# Fitting an antibody to an anti-sigma factor antagonist

How can an antibody cover a patch of oily side chains while also accommodating the polar groups scattered among them? That was the problem posed by a largely helical site on an anti-sigma factor antagonist from Mycobacteriales, where methionines, leucines and prolines lay beside serines, arginines and a glutamate. Nonpolar groups gain from being buried, whereas polar ones pay for losing water unless they find a new partner.

The target sequence was: MGLIVDLTDVSFLASVGMSVLIEASRRVADVSQFAVVADGPATGRPLTMMGLGETFAIYTDLDAAAAALSGE

The starting antibody Fv was: VH: QVQLVQSGGGVVQPRRSLRLSCAASGFTFSDYAMHWVRQAPGKGLEWVAVILLDGGIEYYADSVKGRFTVSRDNSKNTLYLQMNSLRAEDTSVYYCARRRKNVLDDDDDGVILDTWGQGTLVTVSS VL: QPVLTQPPSASGSPGQRVTISCSGSSSNIGGYVVNWYQQLPGTAPKLLIYSNNKRPSGVPDRFSGSKSGTSASLAISGLQSEDEAVYYCAALDFSGGGEFVFGGGTKLTVL

The predicted pose of the binder on its target:
Amino acid sequence: MGLIVDLTDVSFLASVGMSVLIEASRRVADVSQFAVVADGPATGRPLTMMGLGETFAIYTDLDAAAAALSGE
Amino acid sequence: QVQLVQSGGGVVQPRRSLRLSCAASGFTFSDYAMHWVRQAPGKGLEWVAVILLDGGIEYYADSVKGRFTVSRDNSKNTLYLQMNSLRAEDTSVYYCARRRKNVLDDDDDGVILDTWGQGTLVTVSS
Amino acid sequence: QPVLTQPPSASGSPGQRVTISCSGSSSNIGGYVVNWYQQLPGTAPKLLIYSNNKRPSGVPDRFSGSKSGTSASLAISGLQSEDEAVYYCAALDFSGGGEFVFGGGTKLTVL
């Protein structure tokens, strides 16, 4: 059971967007796994450069995130 | 007390190599991302590189990509900067800096360099 | 052209208030927090303001920061001679694939 936030079609991720992701991760922490899919230079790279991979899992494609959350 | 002590600077010829070291103490080194920042004589600060704690992920400024490599040895609490193919414009004081941890319940989601080393001068001259 | 633009100099007399501006774009200040660093003559930089307007422990409350749109400002009230330093704003910038950038620095002279 897990929540995946897929940012593949998002072109730009600002600090307010990151705060939303952190809040979503916090809200589900007791009951669900949480992952983000982001591969763009203005989405995935800001997330990893700011160290948010330590806060929630970040994957580059949806199939990888789905497999990880399902235990496959 | 949190401390970063730098070494390894000096005078080198163009196209040669040099390795800088930054020894950490007073904190759990492996828990922190680490940065390099440089300052050419009489000039401002220029970010050089970052190395993250998770698997050695690294990012570089465009001005040094392909020539510089940041690395860390967590067993020795030491950060390194390998500088290859040095150019005159690489002449600078090089600082190591520790990035403050992000916390989930805080809006500290930026790159915050909360502790700096004393700086080491690298001079590239023919 | 620096990515983050600061005036090269500023000045004030003891006891006065001075502000230092930092102008950026939507790819940096518009999207990310701003930090400020103080560099006293002959020393390493020191964190002065983080996350736009927060002070680390040990920084007096006469230092304050703010951000509006794509610009940031550092204010120093009750100016003292030990405030003579170079001040740098800094932010993440991803217009070129993700870098951390500093402004050009503002040299503050206390008259």
């Amino acid at each position: 059971m897990g929540l995946i936030v897929d940012l593949t079609d998002v072109s730009f991720l600002a600090s307010v967007g990151m705060s939303v992701l952190i809040e979503a991760s916090r809200r589900v922490a007791d009951v669900s796994q949480f992952a983000v899919v982001a591969d763009g230079p203005a989405t995935g790279r800001p997330l990893t450069m700011m160290g948010l991979g330590e806060t929630f899992a970040i994957y580059t494609d949806l199939d990888a995130a789905a497999a990880a959350l399902s235990g496959e | 007390q949190v401390q970063l002590v730098q070494s390894g600077g000096g005078v080198v010829q163009p196209r040669r190599s040099l390795r800088l070291s930054c020894a950490a103490s007073g904190f759990t080194f492996s828990d922190y991302a680490m940065h390099w920042v440089r300052q050419a004589p009489g000039k401002g600060l220029e970010w050089v590189a970052v190395i993250l704690l998770d698997g050695g992920i690294e990012y570089y400024a465009d001005s040094v990509k392909g020539r510089f490599t940041v690395s860390r040895d967590n067993s020795k609490n030491t950060l390194y900067l390998q500088m290859n193919s040095l150019r005159a414009e690489d002449t600078s004081v090089y600082y190591c800096a520790r990035r403050r941890k992000n916390v989930l319940d805080d809006d500290d989601d930026g790159v915050i360099l909360d502790t700096w080393g004393q700086g080491t001068l690298v001079t590239v001259s023919s | 052209q620096p990515v983050l633009t600061q005036p090269p100099s500023a000045s004030g007399s003891p006891g006065q208030r001075v502000t230092i501006s930092c102008s950026g774009s939507s790819s940096n200040i518009g999207g990310y927090v701003v930090n400020w660093y103080q560099q006293l003559p002959g020393t390493a930089p020191k964190l002065l303001i983080y996350s736009n307007n927060k002070r680390p422990s040990g920084v007096p409350d006469r230092f304050s920061g703010s951000k509006s749109g794509t610009s940031a400002s550092l204010a120093i009230s009750g100016l003292q001679s030990e405030d003579e330093a170079v001040y740098y704003c800094a932010a993440l910038d991803f217009s070129g694939g993700g870098e951390f950038v500093f402004g050009g620095g503002t040299k503050l002279t206390v008259l």

Every structure and every effect on binding came from a computer model's assessment of the interface, and none was measured. Antibody residues carry H: for the heavy chain or L: for the light, numbered sequentially along each, and target residues have no prefix. Each trial was made from, and compared with, the best design up to that point, the parent sequence. At the outset, the antibody could not be placed reliably on the target.

## 1. L:G97→K

The first substitution, L:G97→K in CDR-L3, left computed binding about the same. A flexible glycine became a long, positively charged lysine, but neither version had a dependable position on the target, so there were no contacts to compare. The glycine stayed.

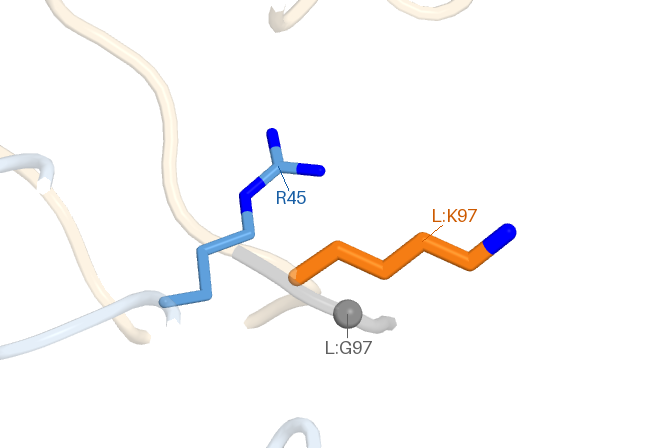
L:G97→K is shown with target R45, the old residue in gray, the new in orange and the target in blue. Only one of the repeated predictions is pictured each time, with dashes for its possible hydrogen bonds; the text counts only contacts that most of the models share.

## 2. H:R99→V

With H:R99→V in CDR-H3, the design ranked worse. Valine lacks arginine's reach, charge and side-chain hydrogen-bond donors, and any of these might have mattered. The binding geometry was too uncertain to say which, and arginine was retained.

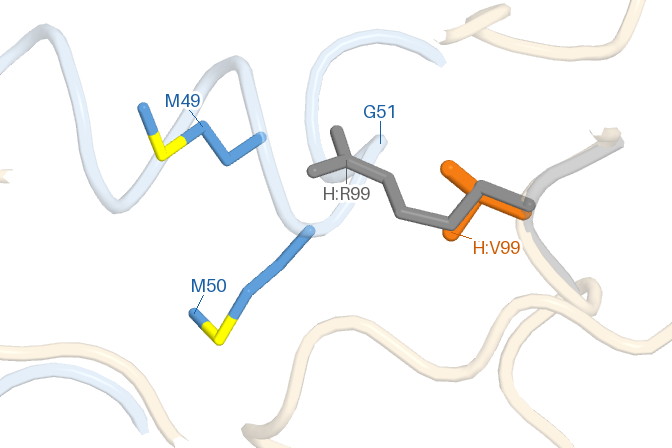
H:R99→V is shown with target M49, M50 and G51, the old binder laid onto the new pose.

## 3. H:D54→Q + L:S27→N + L:G31→N + L:F94→S

The combination H:D54→Q + L:S27→N + L:G31→N + L:F94→S was predicted to bind more weakly. It removed a charge from CDR-H2, added amides to CDR-L1 and took an aromatic ring out of CDR-L3. With the placement still unresolved and everything changed at once, no single substitution could be blamed. None was kept.

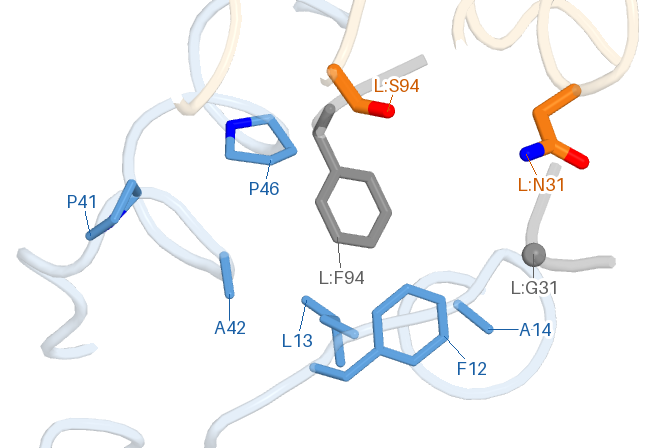
L:F94→S and L:G31→N appear with target F12, L13, A14, P41, A42 and P46.

## 4. H:L104→G

H:L104→G, in CDR-H3, made no clear difference to the ranking. Removing the leucine side chain presumably loosened the loop, but the antibody still found no well-defined orientation. The starting design remained the parent sequence.

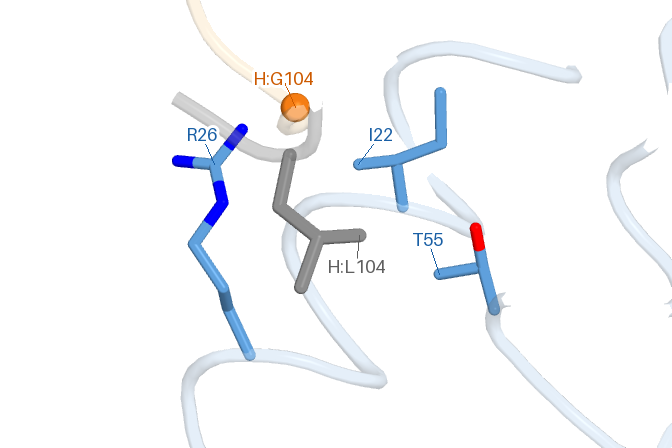
H:L104→G is drawn with target I22, R26 and T55.

## 5. H:D109→Y

H:D109→Y, also in CDR-H3, was computed to be favorable. The complex could now be modelled with confidence. The tyrosine lay against target M18, I22, M50 and L52 and made a hydrogen bond to the backbone of S15.

Aspartate would be costly to bury among such nonpolar side chains. Tyrosine probably suited the spot because it offered a broad ring while still being able to hydrogen-bond. This variant became the parent sequence.

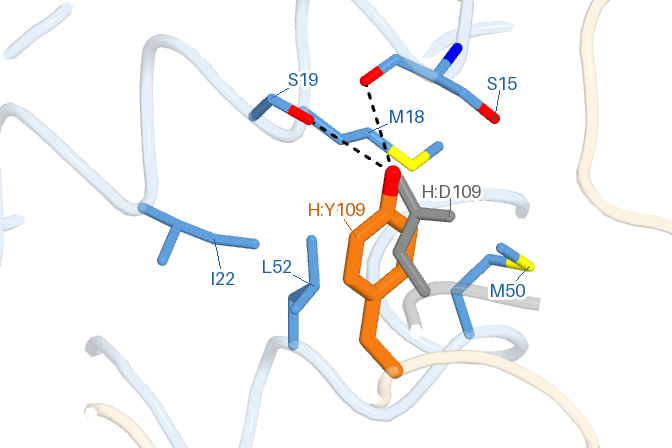
H:D109→Y is shown with target S15, M18, S19, I22, M50 and L52.

## 6. L:F94→S

When L:F94→S was made alone in CDR-L3, computed binding went up. Phenylalanine had rested against target F12 and A42, whereas serine only grazed P41, A42 and P46. Hydrogen bonds also disappeared between L:Y32 and the L13 backbone, and between the L:G97 backbone and R45.

These losses did not explain the gain. The substitution was carried forward, although it had belonged to the unfavorable group in trial 3: a group's result on one parent sequence need not predict a member's on another.

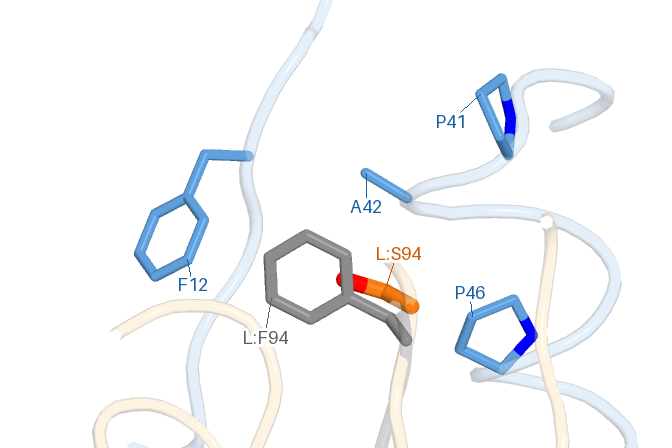
L:F94→S appears with target F12, P41, A42 and P46.

## 7. L:G98→L

Further along CDR-L3, L:G98→L ranked far worse. The glycine's backbone had hydrogen-bonded to target R45, and with leucine the antibody could no longer be placed reliably. Glycine permits backbone angles that other residues resist, so the loop may have needed that freedom, or simply the room. Glycine was kept.

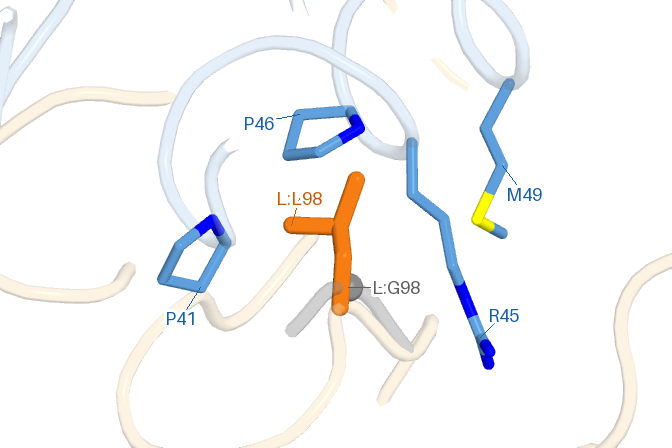
L:G98→L is shown with target P41, R45, P46 and M49, the variant laid onto the earlier design's pose.

## 8. H:Y109→R

Computed binding went down with H:Y109→R in CDR-H3. In the parent sequence, tyrosine leaned on target I22 and L52. Arginine lay along M18 and I22 and hydrogen-bonded to S19, while the L:G97 backbone regained its bond to R45.

The added hydrogen bonds apparently did not repay the loss of the ring and its L52 contact, or the cost of a charge in nonpolar surroundings. Tyrosine stayed.

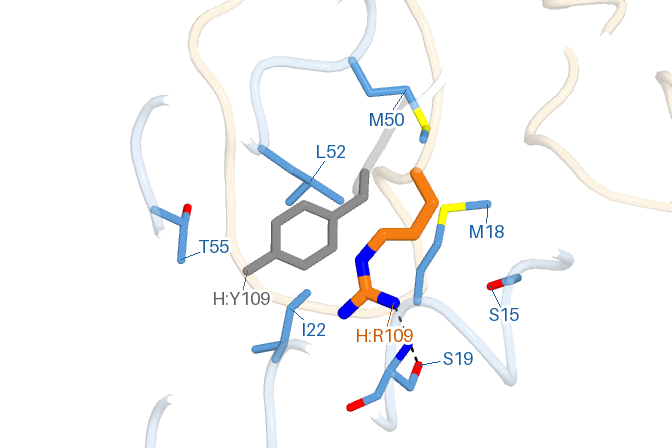
H:Y109→R is drawn with target residues including M18, S19, I22 and L52.

## 9. H:L52→G

H:L52→G, in CDR-H2, was computed to be unfavorable. The leucine had only brushed target T48, and glycine made no lasting contact, although the bond between the L:G97 backbone and R45 reappeared. So faint a contact hardly accounted for the result, and leucine may instead have helped shape its own loop. It was retained.

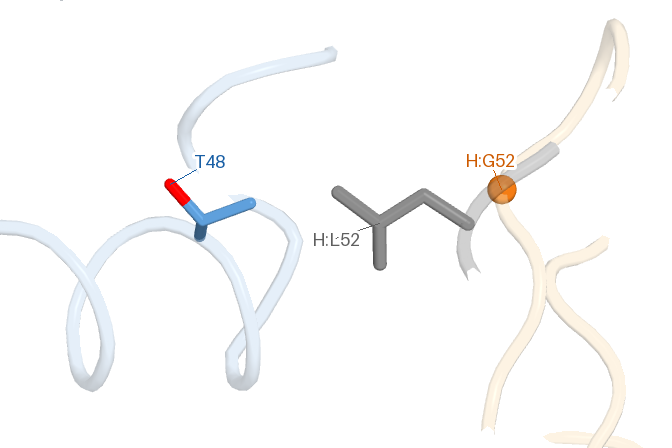
H:L52→G is shown with target T48.

## 10. H:L53→V

Next door, H:L53→V ranked about level with the parent sequence. Both side chains sat against target E54, suggesting that a shorter nonpolar group could serve equally well. Nearby, H:L52 took up contact with T48 as H:Y59 gave it up. The substitution was not adopted.

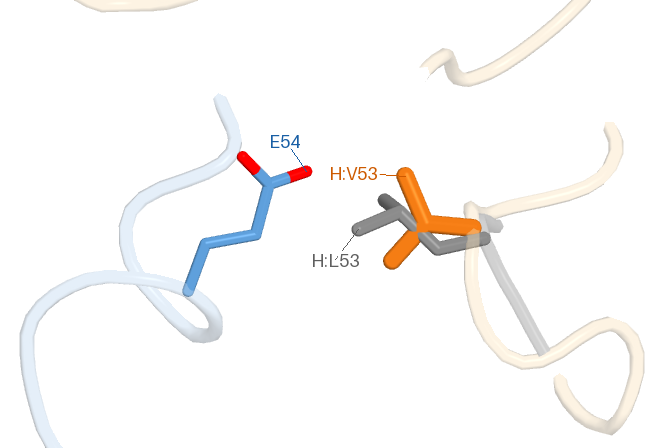
H:L53→V appears with target E54.

## 11. H:R99→L + H:V103→I + H:L104→P + L:Y32→F

Spanning CDR-H3 and CDR-L1, H:R99→L + H:V103→I + H:L104→P + L:Y32→F was predicted to bind far more weakly. Beforehand, H:R99 had formed a salt bridge with target E54 and a hydrogen bond to the M50 backbone, and L:Y32 had nestled against M18, P46 and M50. H:V103 had no consistent partner, and H:L104 just reached R26. Afterward, no trustworthy arrangement remained.

Losing arginine's polar interactions was a plausible cause, in keeping with trial 2. However, proline could have distorted the loop, and the tyrosine hydroxyl might also have mattered. The whole set was dropped.

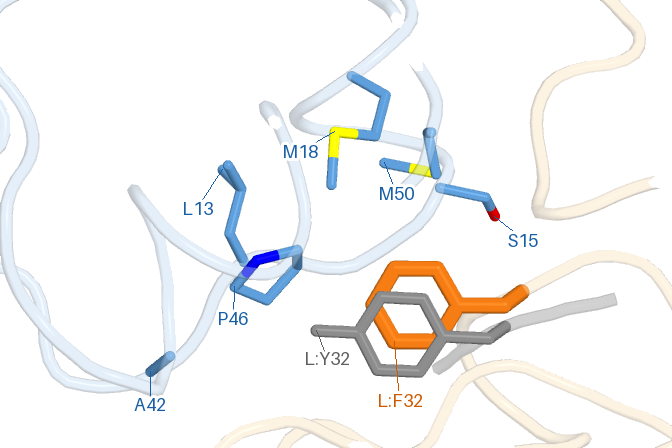
L:Y32→F is drawn with target L13, S15, M18, A42, P46 and M50.

## 12. H:L104→T + L:L92→F + L:S94→W + L:F100→W

Spanning CDR-H3 and CDR-L3, H:L104→T + L:L92→F + L:S94→W + L:F100→W was predicted to bind far more tightly. L:W94 covered target F12, P41 and A42, where serine had made only glancing contacts. L:W100 pressed on M49, which phenylalanine had scarcely reached, and L:F92 kept leucine's contacts with P46, M49 and M50. H:T104 settled more fully against R26.

Elsewhere, L:Y32 met F12 and the L:G97 backbone bonded to R45. Meanwhile H:W47 and H:V111 released M49, and the H:Y60 backbone lost its bond to R45.

Larger rings probably let CDR-L3 cover more of this nonpolar surface, since aromatic faces pair well with proline and methionine. No substitution was tested alone, so the credit belonged to the set, which passed into the parent sequence.

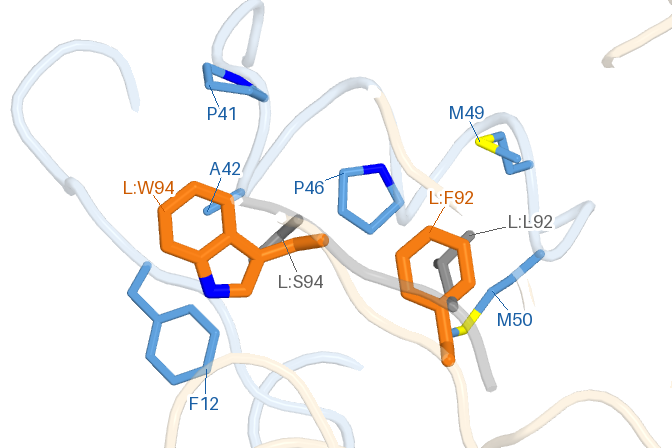
L:L92→F and L:S94→W are shown with target F12, P41, A42, P46, M49 and M50.

## 13. H:Y59→E

H:Y59→E, in CDR-H2, ranked worse. Tyrosine had lain across target R45, T48 and M49. Glutamate formed a salt bridge with R45 and still touched M49, as H:W47 now did again, but it lost T48. An ion pair must repay the cost of stripping water from both charges, and this one seemingly offered less than the ring had. Tyrosine remained.

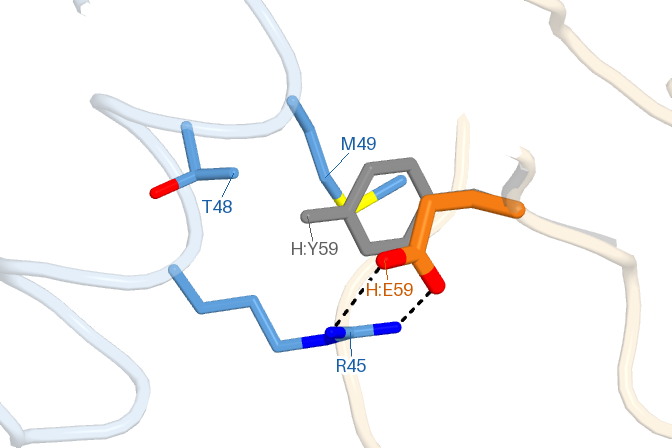
H:Y59→E appears with target R45, T48 and M49.

## 14. H:L53→I + H:D106→G + H:Y109→H + L:G98→Y

With H:L53→I + H:D106→G + H:Y109→H + L:G98→Y, across CDR-H2, CDR-H3 and CDR-L3, computed binding went down sharply. H:I53 kept the contact with target E54, and H:G106 skimmed I22 and R26 as well as aspartate's faint partner, S19. H:Y109 had touched S19 and I22, its backbone bonding to S19. Histidine hydrogen-bonded to S15 and S19 and lay against S15, M18 and I22.

L:Y98 bonded to the P41 backbone and spread over P41, R45 and P46, where glycine had merely grazed R45 and M49. L:Y32 gained contacts with L13 and A14, but H:T104 lost R26 and L:W94 lost A42.

This busy interface did not explain the decline. Trials 7 and 8 cast suspicion on replacing L:G98 and H:Y109, though neither was isolated here. The parent sequence stood.

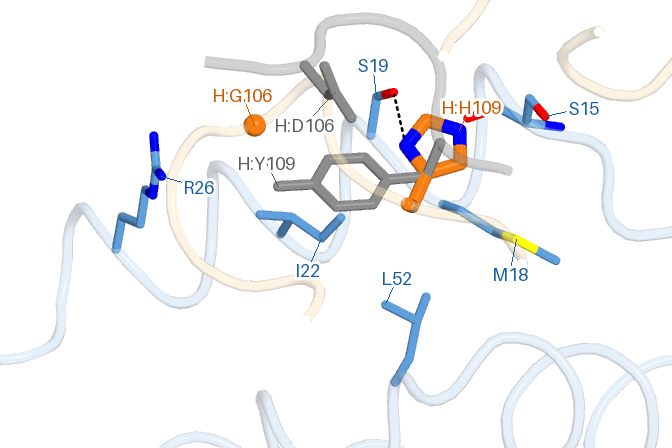
H:Y109→H and H:D106→G are drawn with target S15, M18, S19, I22, R26 and L52.

## 15. H:N102→D

H:N102→D, in CDR-H3, ranked better. Asparagine had lightly touched target M50, G51, L52 and T55, while aspartate had no persistent contact, so the interface offered no direct explanation. The new charge might have steadied the loop through the basic residues just before it, but that was conjecture. The substitution was kept.

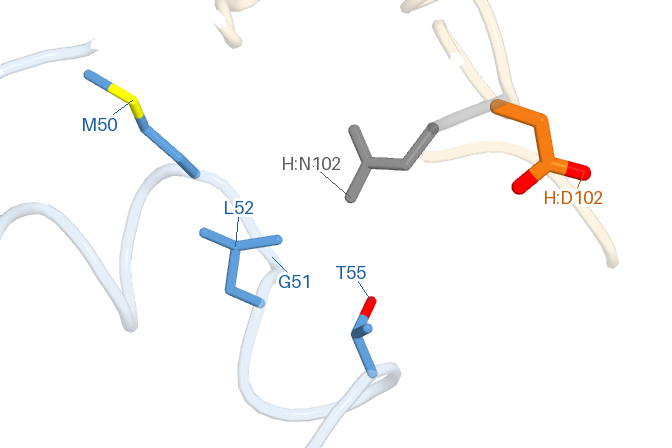
H:N102→D is shown with target M50, G51, L52 and T55.

## What the predictions favored

The best design came from trial 15 and ranked far better than the start, with a confidently modelled interface. Its net changes were H:N102→D + H:L104→T + H:D109→Y + L:L92→F + L:F94→W + L:F100→W.

Its sequence was: VH: QVQLVQSGGGVVQPRRSLRLSCAASGFTFSDYAMHWVRQAPGKGLEWVAVILLDGGIEYYADSVKGRFTVSRDNSKNTLYLQMNSLRAEDTSVYYCARRRKDVTDDDDYGVILDTWGQGTLVTVSS VL: QPVLTQPPSASGSPGQRVTISCSGSSSNIGGYVVNWYQQLPGTAPKLLIYSNNKRPSGVPDRFSGSKSGTSASLAISGLQSEDEAVYYCAAFDWSGGGEWVFGGGTKLTVL

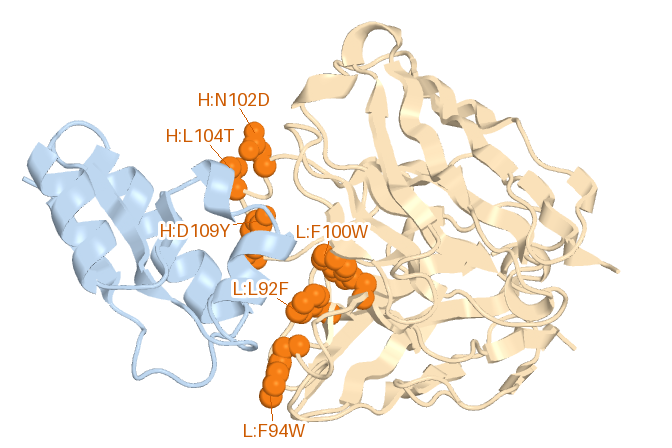
The whole final complex has the target in pale blue, the binder in pale orange and side chains that differ from the start as orange spheres.

The predictions favored aromatic side chains over the target's nonpolar patches. The clearest case was H:Y109, against M18, I22, M50 and L52, where tyrosine outranked both aspartate and arginine. H:Y59 covered R45, T48 and M49. L:F92, L:W94 and L:W100 spanned the surface from F12 to M50, alongside L:Y32. Those CDR-L3 rings were supported only as a group with H:T104, and serine had earlier beaten L:F94, so size alone was no rule.

Polar contacts ran largely through backbone groups. H:R99 supplied a long hydrogen-bond donor to the backbone of M49 and M50. The backbones of H:D107, H:Y109, L:G31 and L:V33 engaged S15 or S19, and that of L:G97 held R45. The predictions also preferred L:G98, H:L52 and H:D102 despite little direct contact, perhaps for the sake of loop shape.

The changes to avoid were trading the heavy chain's contact tyrosines for charged residues, making H:R99 nonpolar, stripping the side chain from H:L52 and putting bulk at L:G98. Where a new salt bridge or hydrogen bond came at the price of a well-seated tyrosine, predicted binding was weaker.